# Mutating a minibinder against 5-formyltetrahydrofolate cyclo-ligase

The starting design is a helical minibinder of 87 residues that lays its first and third helices against an Oscillospiraceae 5-formyltetrahydrofolate cyclo-ligase. All structures and binding effects here are computed, and none has been tested experimentally.

Target: MEIAEEKKALRREVRMAERAIPLEEKLRSDERILTRLRTLSEYQNADTVFCFVGTPHEIDTRPILLDVLSSGRRLCVPRCLAGHRMEPVVIRSLDDLSPGAYDILEPVASCQVLQSDEVDFTVVPCLSCDRSGHRLGRGGGYYDRFLANYRGRAAMVCRESLMRRRIPADLYDQTIEILVTDAQIYHCRTDGM

Starting binder: MSEYARLAEEYLAAVADLRSGQGSIERVRELDERMLELDPEQSRRAIEQRLEYYRAEAEEDGEEELLAELEAVHAEMMARYEELRRR

Predicted starting complex, target first:
């Protein structure tokens, strides 16, 4: 089976598994992910944090957004652009967000745009991941494009029950160094590829 | 959060439900229609762009029926937008 076909089948499986998680469990999972993320020195030491705004069926990142803002650090969130690109955009409160492209909450037009080299730490979404740091994304390629030139620190966030033993990966796929779940933090290495 | 923003969140959830085999296109249509009536210009922009977004994912994952259903709702909403604009 080709890697693309393996990924397609795995996305379907993971979406069904995510759907089956009870809401109360998701709420506890979201809280525990924030708590664990806050223990990372990479997160604590970042002056500028780039974090997605979770849509339904994603981790609720609003507590993470508020944690960054309340600490006086600079927070940026994605604005989607044509060609499956995105840019980090500074917000100063959740009131800077409104439905934008695709009706996803995005920063309003007046907010400052940053370059990727101005971002110290990125919180990366995924549908699933493995302990080697491979990520199963939604298939649109937004984070793949952003990460290609990104030099800051990054952590994936994922619910423990949605992790899989192996995410299909091409020989050249990049990995994410840190994975935060509701159960623990994994420091990922690609040794033995 | 504005009423439009709340409906948009419900819309995103309804499409996700549809992709998991548990939702209905009728729910998606109802939400789209309510958003169009509430803020025609934001809804129009979002509809045009959402289809490109879902097309990329649907083609990679072979979700042709989902894409066809969303395209049909898009055409219906654009026709309603044009009707509202002329009044």
């Amino acid at each position: 089976m080709e890697i693309a076909e393996e990924k397609k089948a795995l996305r379907r499986e993971v979406r069904m598994a995510e759907r089956a998680i009870p809401l109360e469990e998701k709420l506890r999972s979201d809280e525990r992910i924030l708590t664990r993320l806050r223990t990372l020195s990479e997160y604590q030491n970042a002056d500028t944090v780039f974090c997605f705004v979770g849509t339904p069926h994603e981790i609720d990142t609003r507590p993470i957004l508020l944690d960054v803002l309340s600490s006086g650090r600079r927070l940026c969130v994605p604005r989607c652009l044509a060609g499956h690109r995105m840019e980090p955009v500074v917000i100063r409160s959740l009131d800077d967000l409104s439905p934008g492209a695709y009706d996803i909450l995005e920063p309003v037009a007046s907010c400052q745009v940053l370059q990727s080299d101005e971002v110290d730490f990125t919180v990366v979404p995924c549908l699933s991941c493995d302990r080697s740091g491979h990520r199963l994304g939604r298939g649109g390629g937004y984070y793949d494009r952003f990460l290609a030139n990104y030099r800051g620190r990054a952590a994936m966030v994922c619910r423990e029950s949605l992790m899989r033993r192996r995410i299909p990966a091409d020989l050249y796929d990049q990995t994410i160094e840190i994975l935060v779940t509701d159960a623990q933090i994994y420091h990922c290495r690609t040794d033995g590829m | 959060m504005s009423e439009y923003a709340r409906l948009a969140e419900e819309y995103l959830a309804a499409v996700a439900d549809l992709r998991s085999g548990q939702g209905s296109i009728e729910r998606v249509r109802e939400l789209d229609e309510r958003m169009l009536e509430l803020d025609p210009e934001q809804s129009r922009r979002a509809i045009e762009q959402r289809l490109e977004y879902y097309r990329a994912e649907a083609e990679e994952d072979g979700e042709e029926e989902l894409l066809a259903e969303l395209e049909a709702v898009h055409a219906e909403m654009m026709a309603r937008y044009e009707e509202l604009r002329r009044r």

Helix 1 runs from the target's P99 and D103, past P56 and H57, to its R19. Helix 3 crosses target Y102 and brings acidic side chains up to target R11, R15 and R138. Every mutation is in the binder, and each mutant is compared with the reference, the best design up to that point.

## R19->Q + S20->A + M35->K + E52->D

This mutant is expected to bind more tightly than the starting design. Binder R19 sits close to like charges, target R15 and R138, whereas neutral Q19 packs on R15. A20 lies against target R15 and R19, K35 on helix 2 forms a salt bridge to target D103, and D52 just grazes target H84. Better charge matching is a plausible explanation, though no mutation is isolated. All four enter the reference.

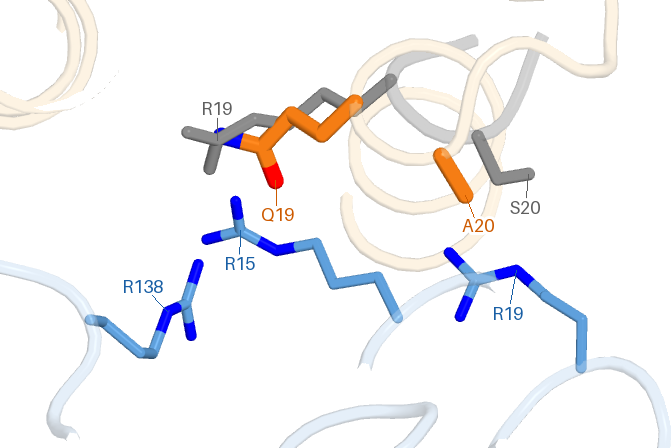
R19->Q and S20->A near target R15, R19 and R138, with old side chains gray, new ones orange and target residues blue. Only one of the repeated predictions is pictured each time, with dashes for its possible hydrogen bonds; the text goes by what most predictions agree on, which may be fewer bonds.

## A13->R + K35->Y

With this pair, the predicted association deteriorates sharply, and the binder cannot be placed reliably. Arginine may be too large where A13 meets target P56, and tyrosine cannot keep the salt bridge to target D103, but neither idea can be checked without a trustworthy structure.

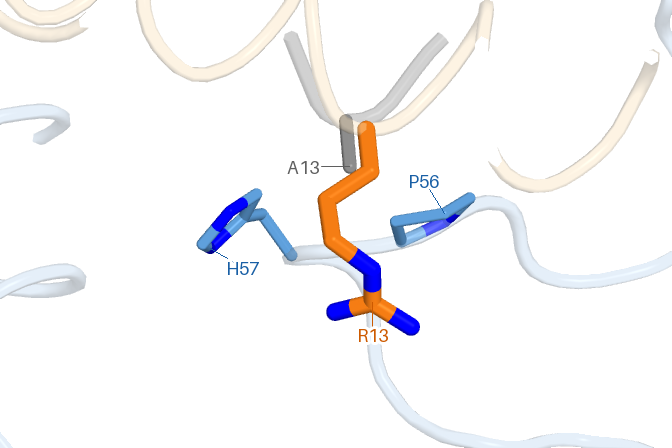
A13->R beside target P56 and H57.

## A20->E + Q22->R + A56->E + E60->I

For modelled binding, this set is harmful, and the binder shifts. E20 pairs with target K26 but approaches the like charge of target E18. I60 gives up a salt bridge to target R11 for packing on target R12, while R22 and E56 find no lasting partner. Binder D17 also loses its bridge to target R19.

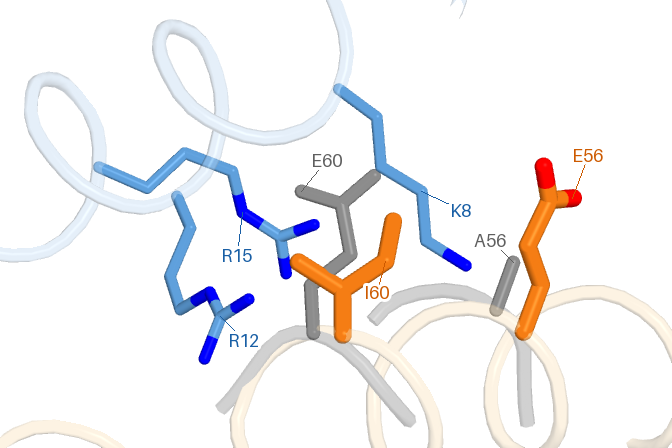
E60->I and A56->E near target K8, R12 and R15, with the old binder overlaid on the new pose.

## D32->A

D32->A is predicted to make a looser binder than the reference. Neither side chain on helix 2 holds a contact with the target, so the effect is presumably indirect. Contacts reshuffle elsewhere, and binder R50 loses its salt bridge to target D103.

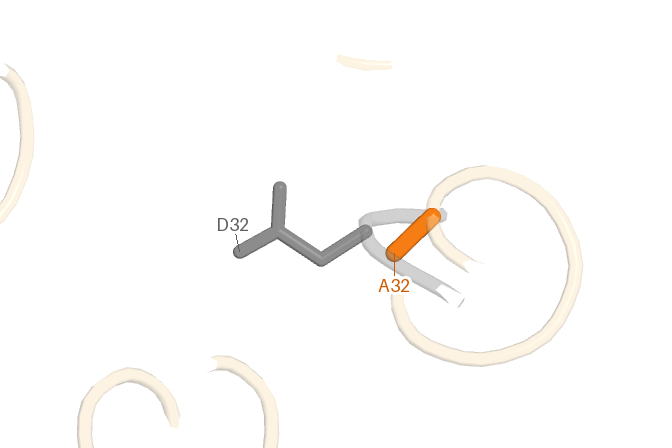
D32->A, with no target residue near enough to draw.

## E9->D + A13->V + Q42->R + E60->D

The predicted effect of these mutations is that binding gets weaker. D9 and V13 still pack on target P56, but R42 abandons the glutamine's hydrogen bonds to target D103 and the backbone of P99 and G100. The shorter D60 bonds to the target's G140 backbone in place of bridging to R11. Either loss could matter.

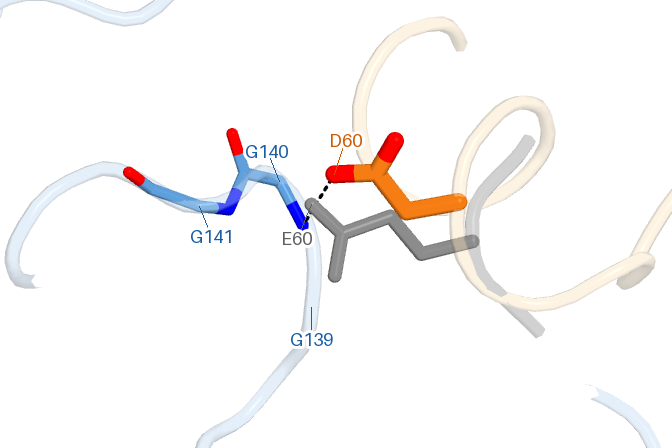
E60->D near target G139, G140 and G141, with the old binder overlaid on the new pose.

## Q22->W + Q49->I

Basically, this pair pushes predicted binding downward. W22, in a loop, gains packing on target R19, but I49 on helix 3 keeps only target A101 and lets go of Y102. Binder Q42 also loses its hydrogen bond to target D103, so the new aromatic contact may not cover the losses.

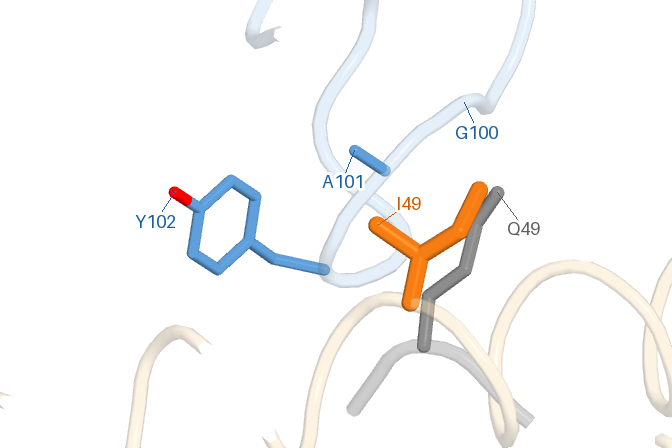
Q49->I beside target G100, A101 and Y102.

## L12->K

The L12->K mutant is expected to bind less tightly than the reference. Leucine fills a largely nonpolar patch of target T55, P56 and I104. Lysine keeps only T55 and bonds to the target's D103 backbone, apparently a poor exchange for hydrophobic packing.

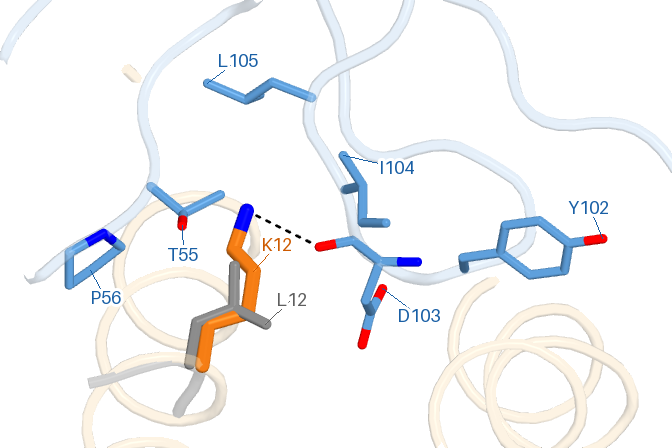
L12->K among target T55, P56, D103 and I104.

## L12->K + Q49->I

With both mutations, the modelled association seems to deteriorate severely, leaving no dependable docking arrangement. The drop exceeds that of L12->K alone, perhaps because packing on target I104 and Y102 is disturbed from both helices at once.

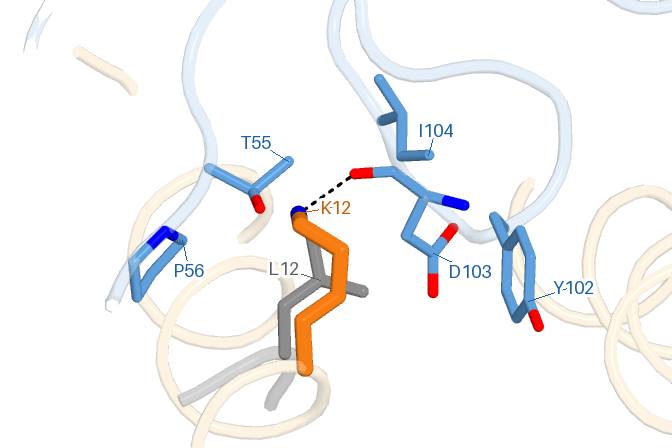
L12->K near target T55, P56 and I104.

## R45->Y + H74->S

For predicted binding, this pair is beneficial, and it joins the reference. R45 on helix 3 has no stable partner, while the tyrosine ring lies over target G100 and A101. Position 74, on helix 4, stays off the interface. The added packing may help, but the two contributions cannot be separated.

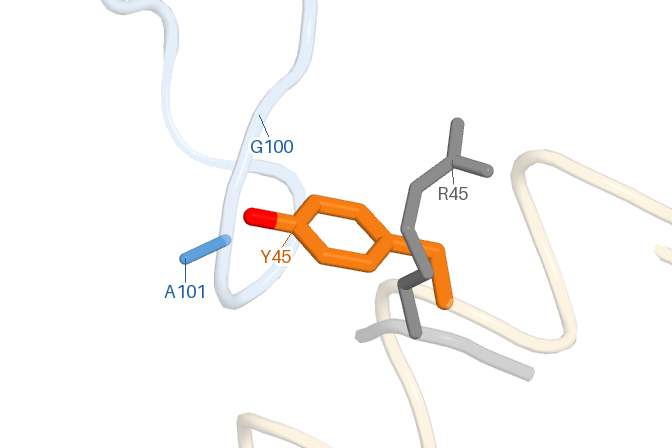
R45->Y beside target G100 and A101.

## V15->I

V15->I is predicted to make a tighter binder and is carried forward. Neither residue engages the target, yet nearby binder Y11 now packs on target D103, and binder Q49 bonds to the target's Y102 backbone. The larger side chain may subtly adjust how helix 1 sits.

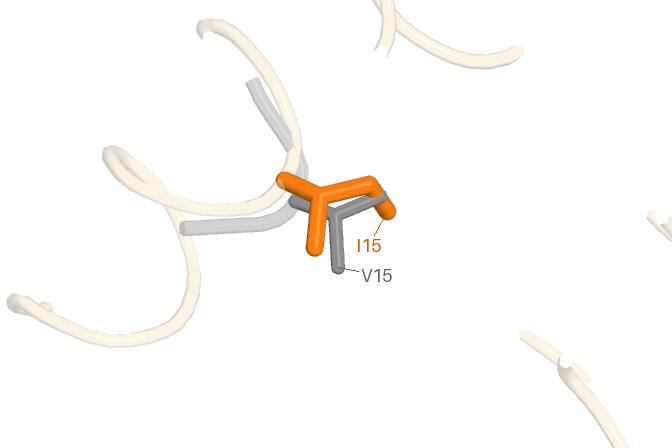
V15->I, with no target residue within drawing range.

## D32->A + Y45->R

The computed effect here is that binding gets much weaker. Position 45 loses its packing on target G100 and A101, and binder Y11 and A46 come off target D103. A32 again makes no contact, though its predicted cost when tried alone makes it a suspect.

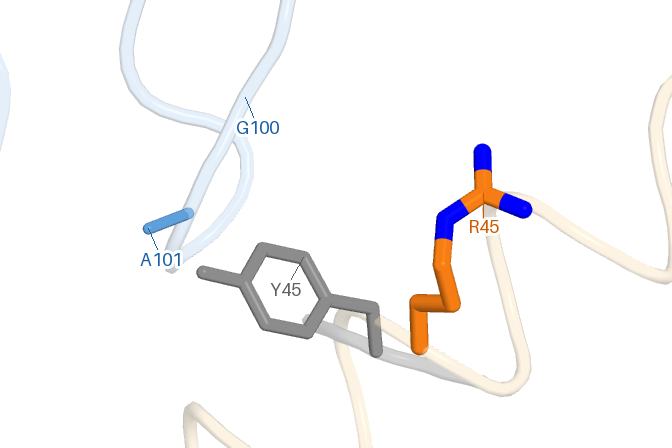
Y45->R near target G100 and A101.

## Y45->R + A58->M

Basically, this pair pushes modelled binding upward, and it becomes the reference. R45 only brushes target A101, and M58 has no lasting contact. Elsewhere on helix 3, Y53 gains packing on target I104 and E57 forms a salt bridge to target R138. So tyrosine at 45 is dispensable, and the previous mutant's drop cannot simply be blamed on arginine.

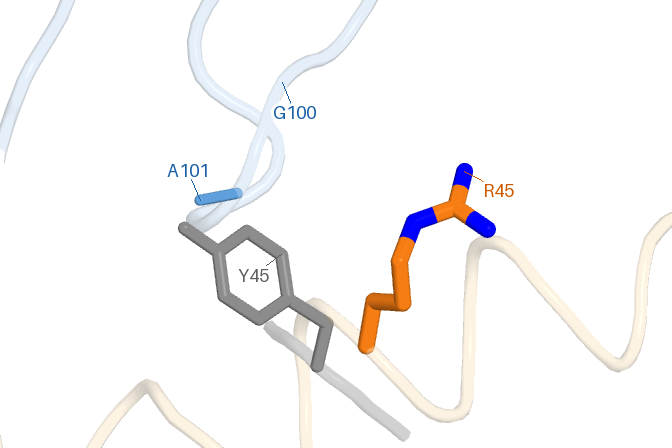
Y45->R alongside target G100 and A101.

## A16->E + E57->R

This mutant is expected to bind less tightly than the reference. E16 gains salt bridges to target R15, R19 and R138, but R57 breaks the existing bridge to R138 and brings positive charge close to target R15. Repulsion may outweigh the gains, or glutamate may crowd helix 1, whose L12 slips off target P56.

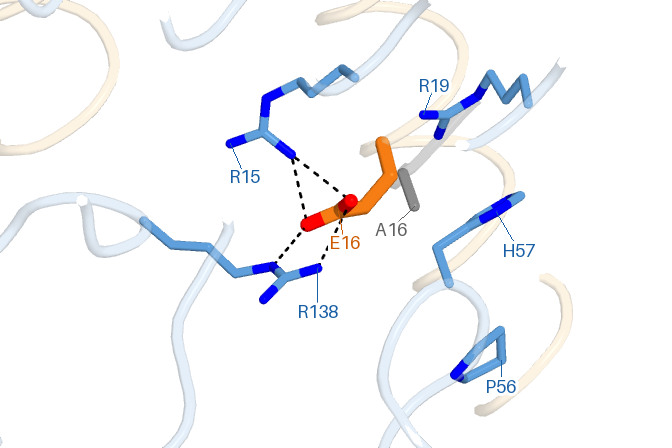
A16->E among target R15, R19, H57 and R138.

## D52->V

With D52->V, the predicted association deteriorates. The backbone hydrogen bond from binder residue 52 to target H84 disappears, and valine only skims H84 and target Y102. A beta-branched side chain may disturb the local geometry of helix 3.

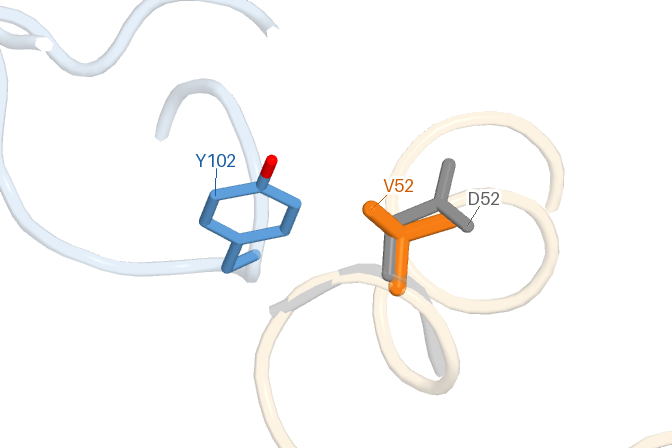
D52->V near target Y102.

## Y53->R

For computed binding, Y53->R is very harmful. The tyrosine nestles against target Y102, I104 and Y142. Arginine retains only Y102 and sits near the positive charge of target R138, so lost packing and repulsion probably compound each other.

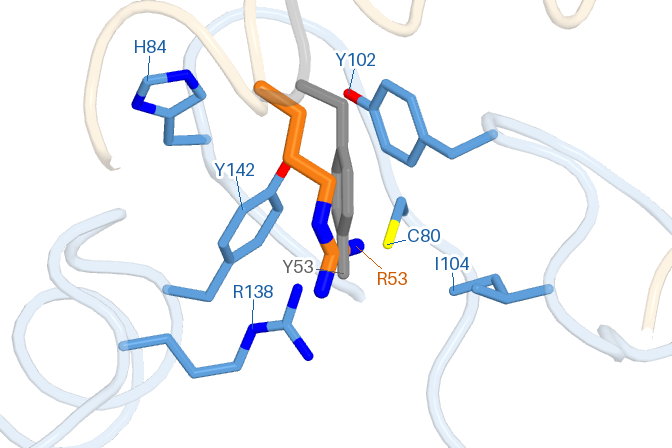
Y53->R among target Y102, I104, R138 and Y142.

## Y4->Q

Y4->Q is predicted to make a far looser binder. At the start of helix 1, tyrosine packs on target P99 and D103 and hydrogen-bonds to the latter, whereas glutamine hardly reaches P99. Binder Q42 and A46 also lose D103, suggesting that Y4 holds this corner together.

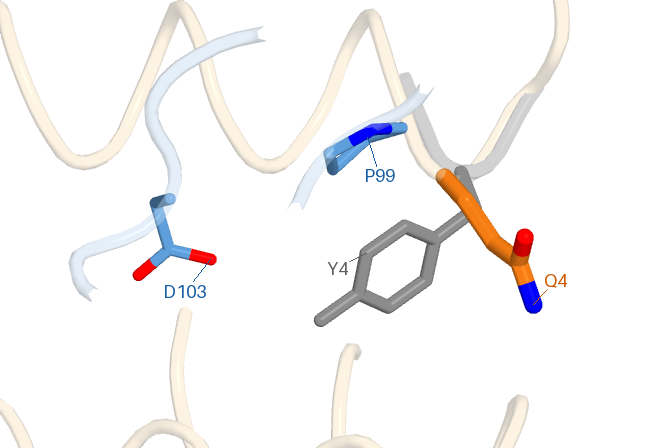
Y4->Q beside target P99 and D103.

## Y4->F + D61->E

The predicted effect of this pair is that binding gets far weaker. E61 keeps the salt bridges to target R11 and R15 and adds a bond to the target's G139 backbone. F4, lacking the hydroxyl, loses the hydrogen bond to target D103 and most of its packing. That points to position 4, although the mutations are not separated.

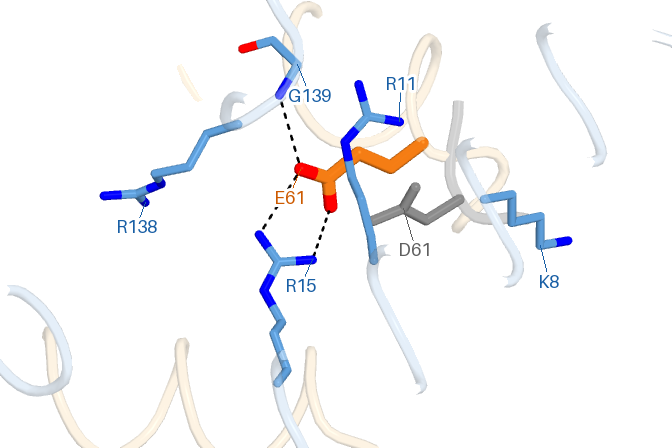
D61->E near target R11, R15 and G139.

## Y4->H + A8->R + A20->Y + K35->R

Basically, this set pushes predicted binding steeply downward. R8 spreads over target P99, D103 and L105, Y20 packs on target R15, E18 and H57, and R35 keeps the bridge to D103. H4, however, has no stable contact, consistent with the other replacements of Y4.

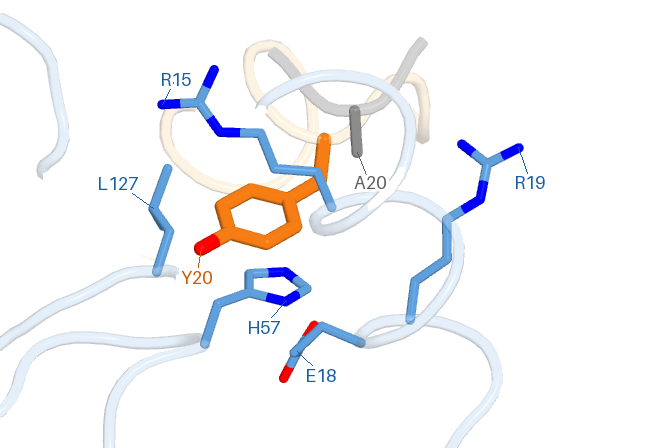
A20->Y among target R15, E18, R19 and H57.

## The resulting design

The best design overall is the reference established by Y45->R + A58->M. It has a confidently modelled interface and is predicted to bind far better than the start. It carries V15->I + R19->Q + S20->A + M35->K + E52->D + A58->M + H74->S, with position 45 back to arginine.

Final binder: MSEYARLAEEYLAAIADLQAGQGSIERVRELDERKLELDPEQSRRAIEQRLDYYRAEMEEDGEEELLAELEAVSAEMMARYEELRRR

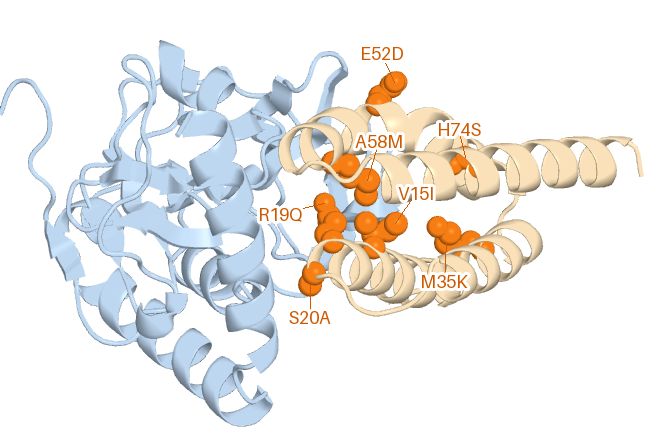
The final complex, with the target pale blue, the binder pale orange and side chains that differ from the start as orange spheres.

## What this target wants

The predictions most clearly favor tyrosines at binder positions 4 and 53. Y4 offers target P99 and D103 both a ring and a hydroxyl, while Y53 fills the patch of target Y102, I104 and Y142. Leucine at 12 suits target P56 and I104, and every tested replacement of these three binder residues lowers predicted binding.

Around them, the favored design keeps small alanines at 8, 13 and 16, surrounds target D103 with K35 and Q42, and retains Q49 against target Y102 and D52 by target H84. It meets the target's arginines with acidic D17, E57, E60, D61 and E63, and with neutral Q19. Most of these preferences are less certain, coming from combined mutations or contacts alone.

The models argue against adding positive charge near target R15 and R138, putting lysine into the nonpolar patch at binder position 12, or trading an anchoring tyrosine for peripheral contacts. They also favor I15 and D32, which have no steady hold on the target, so positions outside the interface deserve care too.